# Mutating a minibinder against 3-hydroxyacyl-[acyl-carrier-protein] dehydratase

The target is 3-hydroxyacyl-[acyl-carrier-protein] dehydratase from Actinomycetes.

Target sequence: MSAVPAAIRAEVSVRPDDPVFAGHYPGFPILPGLFLLEYVHTTTGIEALPTAVDRVKFVRPVYPGDQVVLDIGFSRDGDEVRCDATASVDADVVAEFRLRYPEGAK

Starting binder: SIKLDELNYLPILEAIIRNKDTKKSYDVTKLGKIEEIKKKAKEVLKEEGGEIRLYILYLDKDGEQKAVIRKIQ

Folding the sequences together gives this model.
Amino acid sequence: MSAVPAAIRAEVSVRPDDPVFAGHYPGFPILPGLFLLEYVHTTTGIEALPTAVDRVKFVRPVYPGDQVVLDIGFSRDGDEVRCDATASVDADVVAEFRLRYPEGAK
Amino acid sequence: SIKLDELNYLPILEAIIRNKDTKKSYDVTKLGKIEEIKKKAKEVLKEEGGEIRLYILYLDKDGEQKAVIRKIQ
Repeated sequence: MSAVPAAIRAEVSVRPDDPVFAGHYPGFPILPGLFLLEYVHTTTGIEALPTAVDRVKFVRPVYPGDQVVLDIGFSRDGDEVRCDATASVDADVVAEFRLRYPEGAK
Repeated sequence: SIKLDELNYLPILEAIIRNKDTKKSYDVTKLGKIEEIKKKAKEVLKEEGGEIRLYILYLDKDGEQKAVIRKIQ
């Protein structure tokens, strides 16, 4: 309990003019799912990269202009910090991730 | 955690190279093979500098979706 990081809630705007949409996909712009993972990792504030991302669920696509709400919870799992993240748009879950970080990661 | 060379034996569903400093991204899923993806990531590092990250979404041996994030050196 005392070593468990706090929960984080953050919002990330998906810019309609992001250059990624020119190539993903022409005429059919969709945010790449791995960008949501990058948003989650950045939001944790943890400098070390995860040692594992061992649960990945994409529920539905995220589009230019969407406002993504990230809900991130931290817990201890053995020698690792476990990060459970849910991404939502308009209160609908669009993705879920579980990231693992080394013990002592900041 | 998975070593990148183990991805020779697992399906790669999506792969993205990102330069954190320039904010450029490259969808390299079509390369298909981890060796070619790593080669492209090292070319990006050489040409652009900065912190280059490789993101890969893959299926593990049980068919579950997993991801890996690695800094390119």

Every structure and verdict here comes from computation, not from experiment.

## Step 1

Problem: How does the starting binder fare with E14G and A15V in strand 1, plus R53M in strand 3?

Solution: The score is about level, so the start remains the incumbent. G14 gives up most of glutamate's contact with target L34, which V15, like alanine, only grazes. M53 still meets target L49, suggesting that this contact needs no charge.

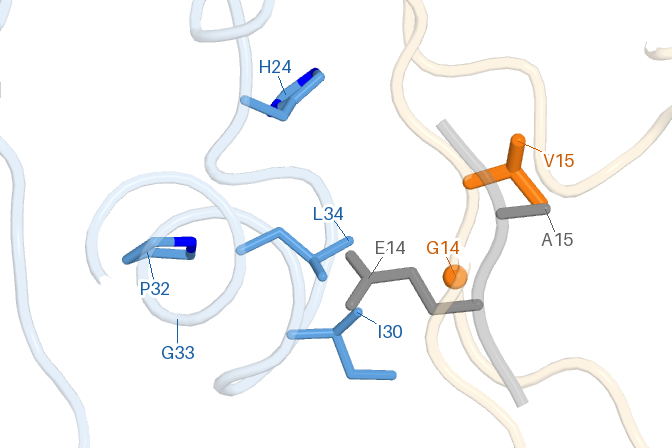
E14G and A15V near target P32, G33 and L34, with old side chains gray, new ones orange and target residues blue. Here and below, any dashes link polar atoms that lie close in one sampled model; the text follows the consensus of the predictions, so the two can differ.

## Step 2

Problem: What follows from combining S1E at the binder's N-terminus, R18E in strand 1 and L57V in strand 3?

Solution: The variant is inferior by the score and is dropped. R18E replaces a salt bridge to target E38 with two neighboring negative charges, a plausible but unisolated cause. E1 nearly loses target T51, while V57 keeps leucine's partners, target L34, V56 and F58.

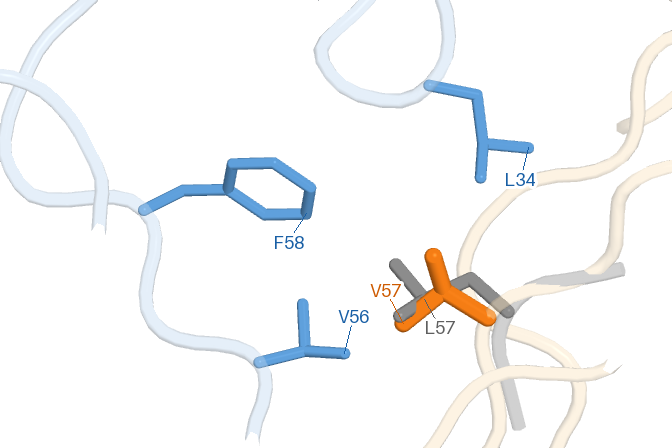
L57V beside target L34, V56 and F58.

## Step 3

Problem: What does R18K do on its own?

Solution: The score hardly moves, and the incumbent stays. Lysine preserves both the packing and the salt bridge with target E38, so either positive side chain appears to serve.

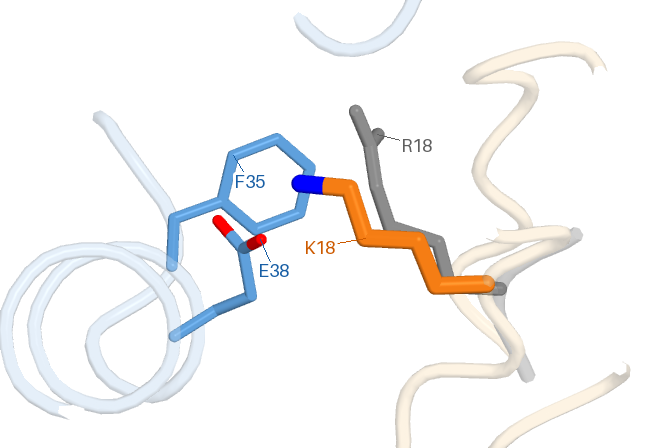
R18K beside target F35 and E38.

## Step 4

Problem: How does E14V in strand 1 compare?

Solution: It is roughly tied and is not kept. Valine rests against target L34 as glutamate does, and binder Y55 gains a hydrogen bond to target E38 without evident benefit.

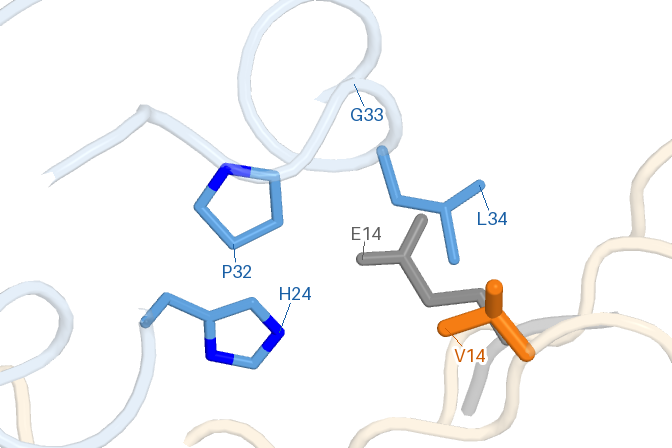
E14V near target P32, G33 and L34.

## Step 5

Problem: Does I56V, in the binder's strand 3, matter?

Solution: The score is essentially unchanged, so isoleucine stays. Both side chains only skim target L34, and a new contact between binder E14 and target P32 makes no clear difference.

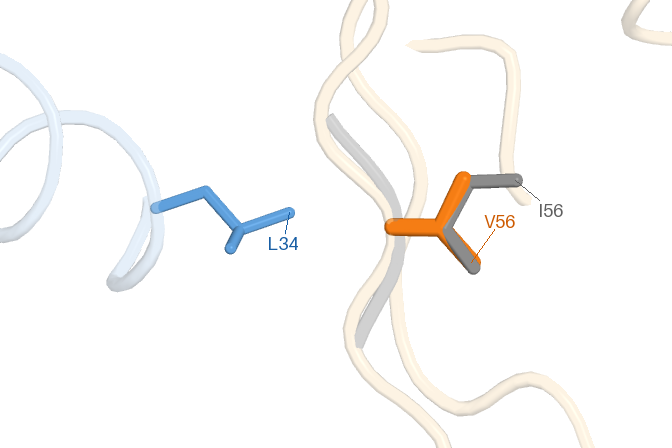
I56V near target L34.

## Step 6

Problem: What is the effect of Y55H in strand 3?

Solution: By the score it is inferior, and tyrosine remains. Tyrosine lies against target L34 and E38. Histidine keeps L34 but trades the E38 packing for a hydrogen bond, which suggests that a larger ring's coverage is worth more here.

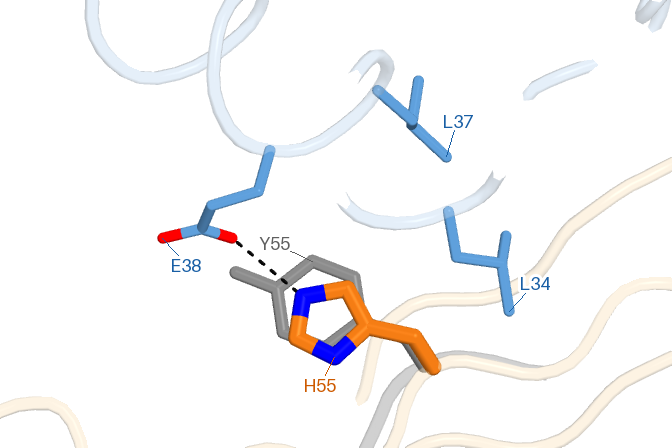
Y55H beside target L34, L37 and E38.

## Step 7

Problem: How does I16H in strand 1 fare?

Solution: This variant is superior by the score and becomes the incumbent. Histidine touches the same target residues as isoleucine: P32, L34 and F35. Its flat ring may fit them better, but the contacts alone do not explain the gain.

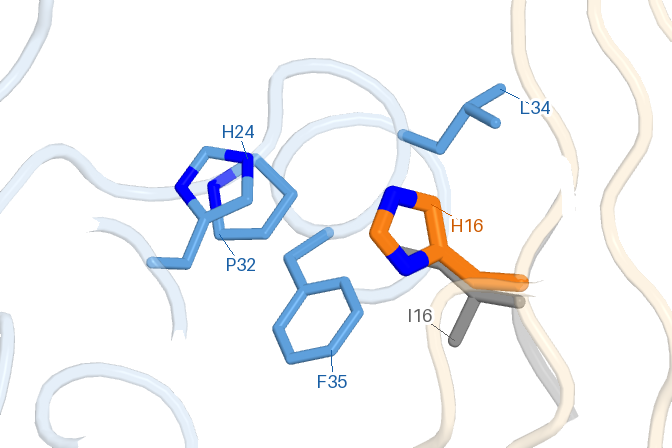
I16H beside target P32, L34 and F35.

## Step 8

Problem: With binder H16 in place, what does E14D do?

Solution: It proves superior and is carried forward. Aspartate still meets target L34, while binder H16 loses that contact. Binder Q65 gains packing and a backbone-to-backbone hydrogen bond with target V56, so the benefit may come indirectly, through better strand pairing.

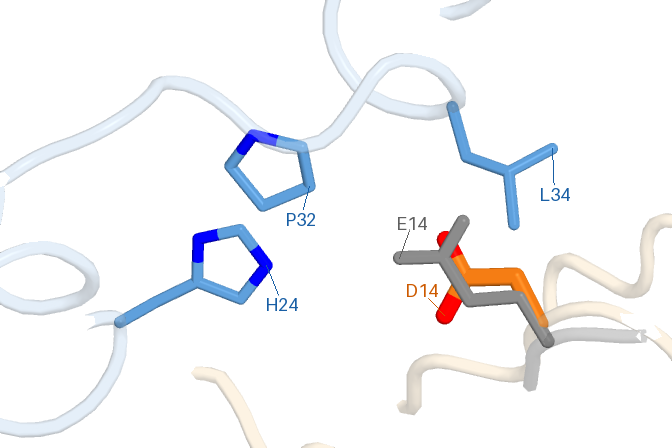
E14D near target H24, P32 and L34.

## Step 9

Problem: What happens with S25V in strand 2?

Solution: The score rates it far inferior, so serine stays. Valine keeps serine's contact with target F35 and adds target V20. That looks like a good hydrophobic match, and the contacts leave the large drop unexplained.

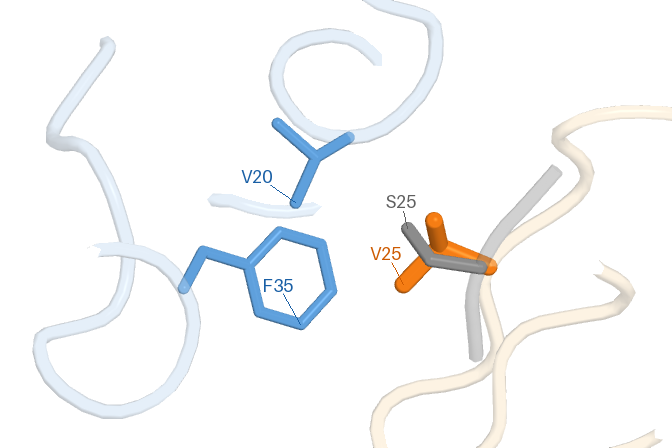
S25V beside target V20 and F35.

## Step 10

Problem: How does the incumbent respond to R18Y?

Solution: The result is far inferior and is discarded. In the incumbent, arginine forms salt bridges with target D18 and E38. Neutral tyrosine lies against target F35 and E38 but forms neither bridge. The lost charge is the likely cause, even though binder R53 now pairs with E38.

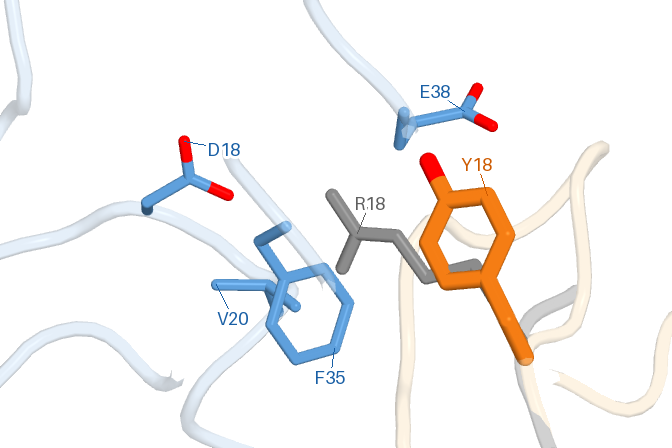
R18Y near target D18, F35 and E38.

## Step 11

Problem: What comes of L57Q in strand 3 together with A67Q and I69T in strand 4?

Solution: The trio is far inferior by the score and is set aside. No reliable placement is predicted, so its contacts are unknown. In the incumbent, L57 covers target L34, V56 and F58, A67 pairs backbones with target V53, and I69 meets target L37, L49 and P50. Making all three polar probably undermines this hydrophobic seam, though no single mutation can be blamed.

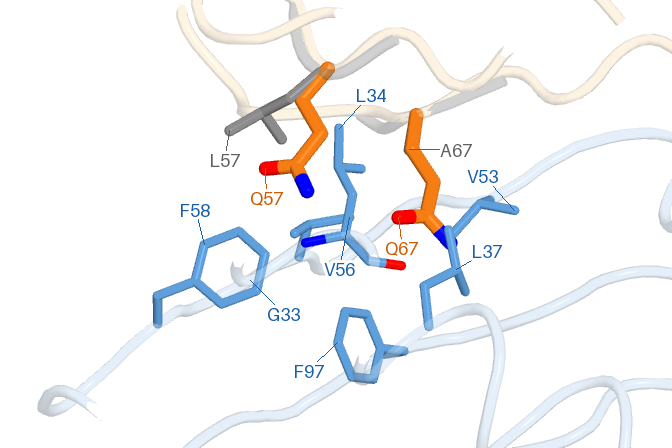
L57Q and A67Q, laid onto the incumbent's pose, near target L34, V53, V56 and F58.

## Step 12

Problem: How does K66R in strand 4 compare?

Solution: The two are about even, and lysine stays. Arginine adds a salt bridge to the existing contact with target D54, but binder Q65 loses its backbone hydrogen bond to target V56. These effects may cancel.

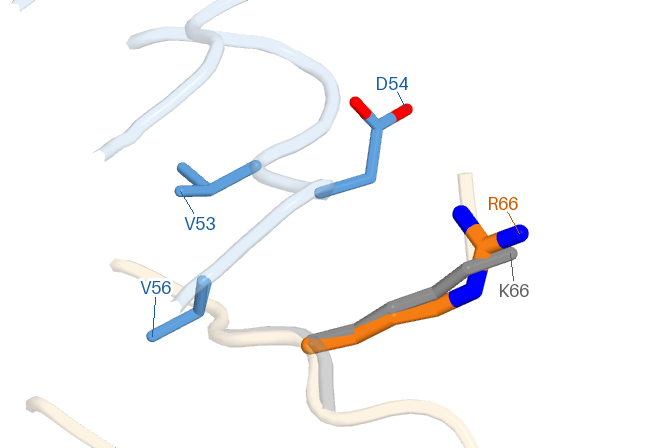
K66R near target V53, D54 and V56.

## Step 13

Problem: What results from D14E, S25Y and Y55W, across strands 1 to 3?

Solution: Superior by the score, this combination becomes the incumbent. W55 gives up tyrosine's L34 contact and E38 hydrogen bond on the target, but spans helical residues L37, E38 and H41. Binder Y25 reaches target V20 as well as F35, just as valine did in step 9, so those contacts alone cannot explain the gain.

E14 adds target P32 and hydrogen bonds to the backbone of target G33 and L34. Binder H16 exchanges P32 for L34 and hydrogen bonds to target E38. Binder S1 leaves target T51, and binder R18 loses its bridge to target D18. The credit belongs to the three mutations jointly.

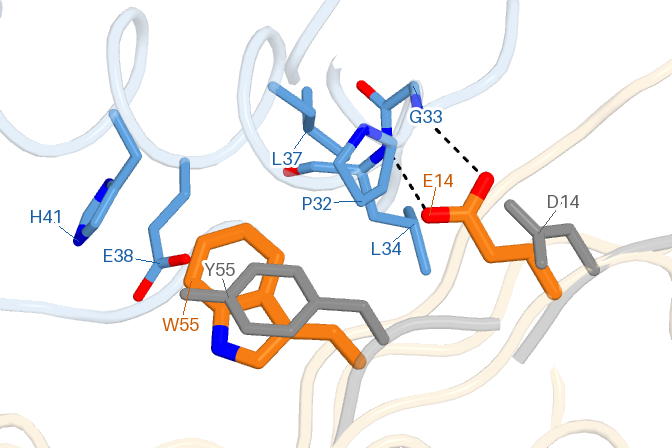
Y55W and D14E near target G33, L34, L37, E38 and H41.

## Step 14

Problem: In this incumbent, what does E14A do?

Solution: It comes out about equal, and glutamate is retained. Alanine loses target P32 and both hydrogen bonds to the target backbone, and only brushes L34. Those interactions evidently add little to predicted binding.

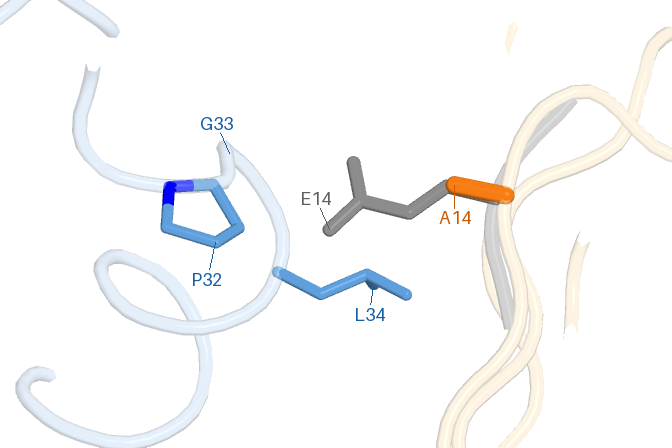
E14A near target P32, G33 and L34.

## Step 15

Problem: How does L57F in strand 3 fare?

Solution: The score finds it inferior, so leucine stays. Phenylalanine adds target L37 to L34, V56 and F58, and other binder residues gain packing too. However, binder E14 loses target P32 and its hydrogen bonds. Since step 14 makes that loss look cheap, it may be a symptom of the larger ring shifting the fit.

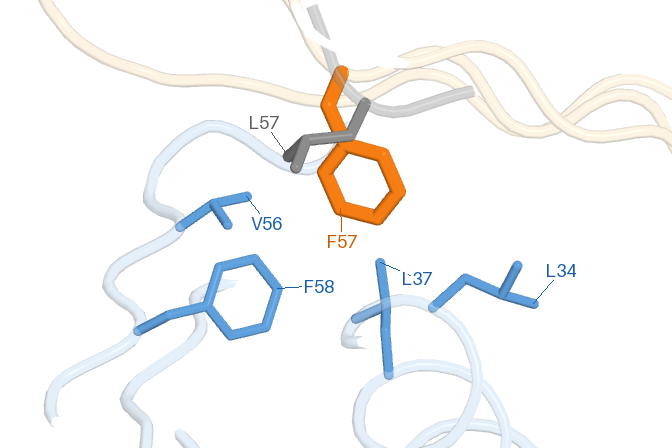
L57F among target L34, L37, V56 and F58.

## Step 16

Problem: Does Q65N in strand 4 change the outcome?

Solution: The score stays about the same, as does the incumbent. The shorter amide still rests on target V56, so the extra length seems dispensable.

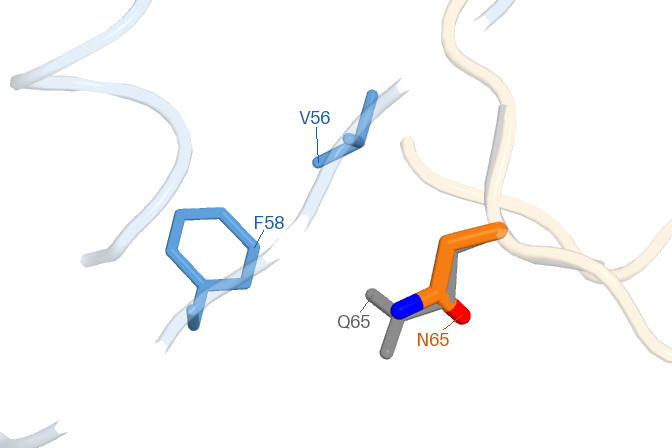
Q65N near target V56 and F58.

## Step 17

Problem: What is the effect of A15F in strand 1?

Solution: It is far inferior by the score and is dropped. Like alanine, phenylalanine scarcely reaches target L34. Binder W55 gains contact with L34, while binder H16 loses its hydrogen bond to target E38. The ring may disturb the binder's own packing, as the contacts hardly explain so large a drop.

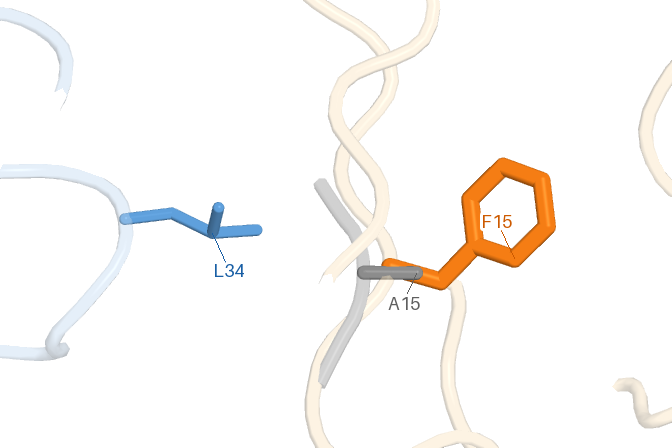
A15F near target L34.

## Step 18

Problem: What follows from R18Y, D27N and L57N, in strands 1, 2 and 3?

Solution: This variant is far inferior, and the incumbent stands. Y18 again forfeits the salt bridge to target E38, which binder R53 takes up. Polar N57 keeps target L34 but loses V56 and F58, and binder E14 loses its hydrogen bonds. Binder position 27 remains peripheral. R18Y alone was very costly in step 10, but the shares here cannot be separated.

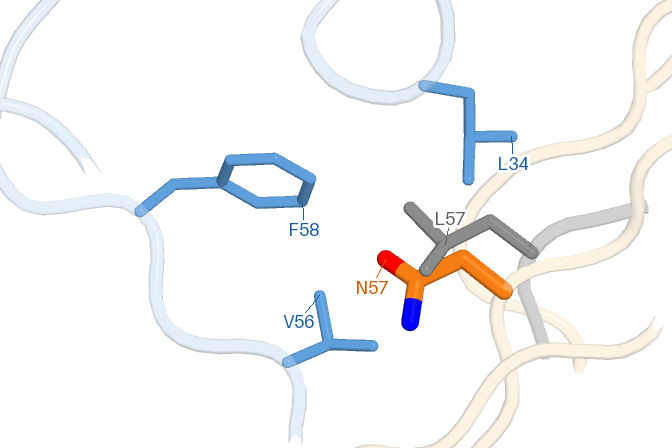
L57N near target L34, V56 and F58.

## What the target wants

The best design comes from step 13. It differs from the start by I16H, S25Y and Y55W, is far superior to it by the score, and has a confidently predicted interface.

Final binder: SIKLDELNYLPILEAHIRNKDTKKYYDVTKLGKIEEIKKKAKEVLKEEGGEIRLWILYLDKDGEQKAVIRKIQ

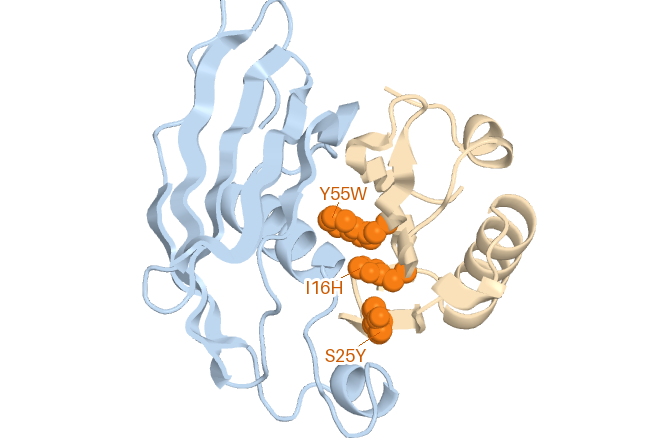
The final complex, with the target pale blue, the binder pale orange and side chains that differ from the start as orange spheres.

Along the target's helical face, the predictions favor a positive residue at binder position 18 to pair with target E38, and histidine at 16 against target L34 and F35. They also favor a large aromatic at 55, with tryptophan covering target L37, E38 and H41. Tyrosine at 25, over target V20 and F35, is supported only in combination.

Along the target's strand edge, the modelled interface rests on binder L57 against target L34, V56 and F58, binder A67 pairing backbones with target V53, and binder I69 against target L49 and P50. Binder position 14 accepts varied side chains, and 56, 65 and 66 tolerate conservative swaps.

The predictions disfavor tyrosine at binder position 18, phenylalanine at 15 or 57, valine at 25 and histidine at 55. Evidence from combined mutations also argues against a negative charge at 18 and polar replacements along the 57, 67 and 69 seam.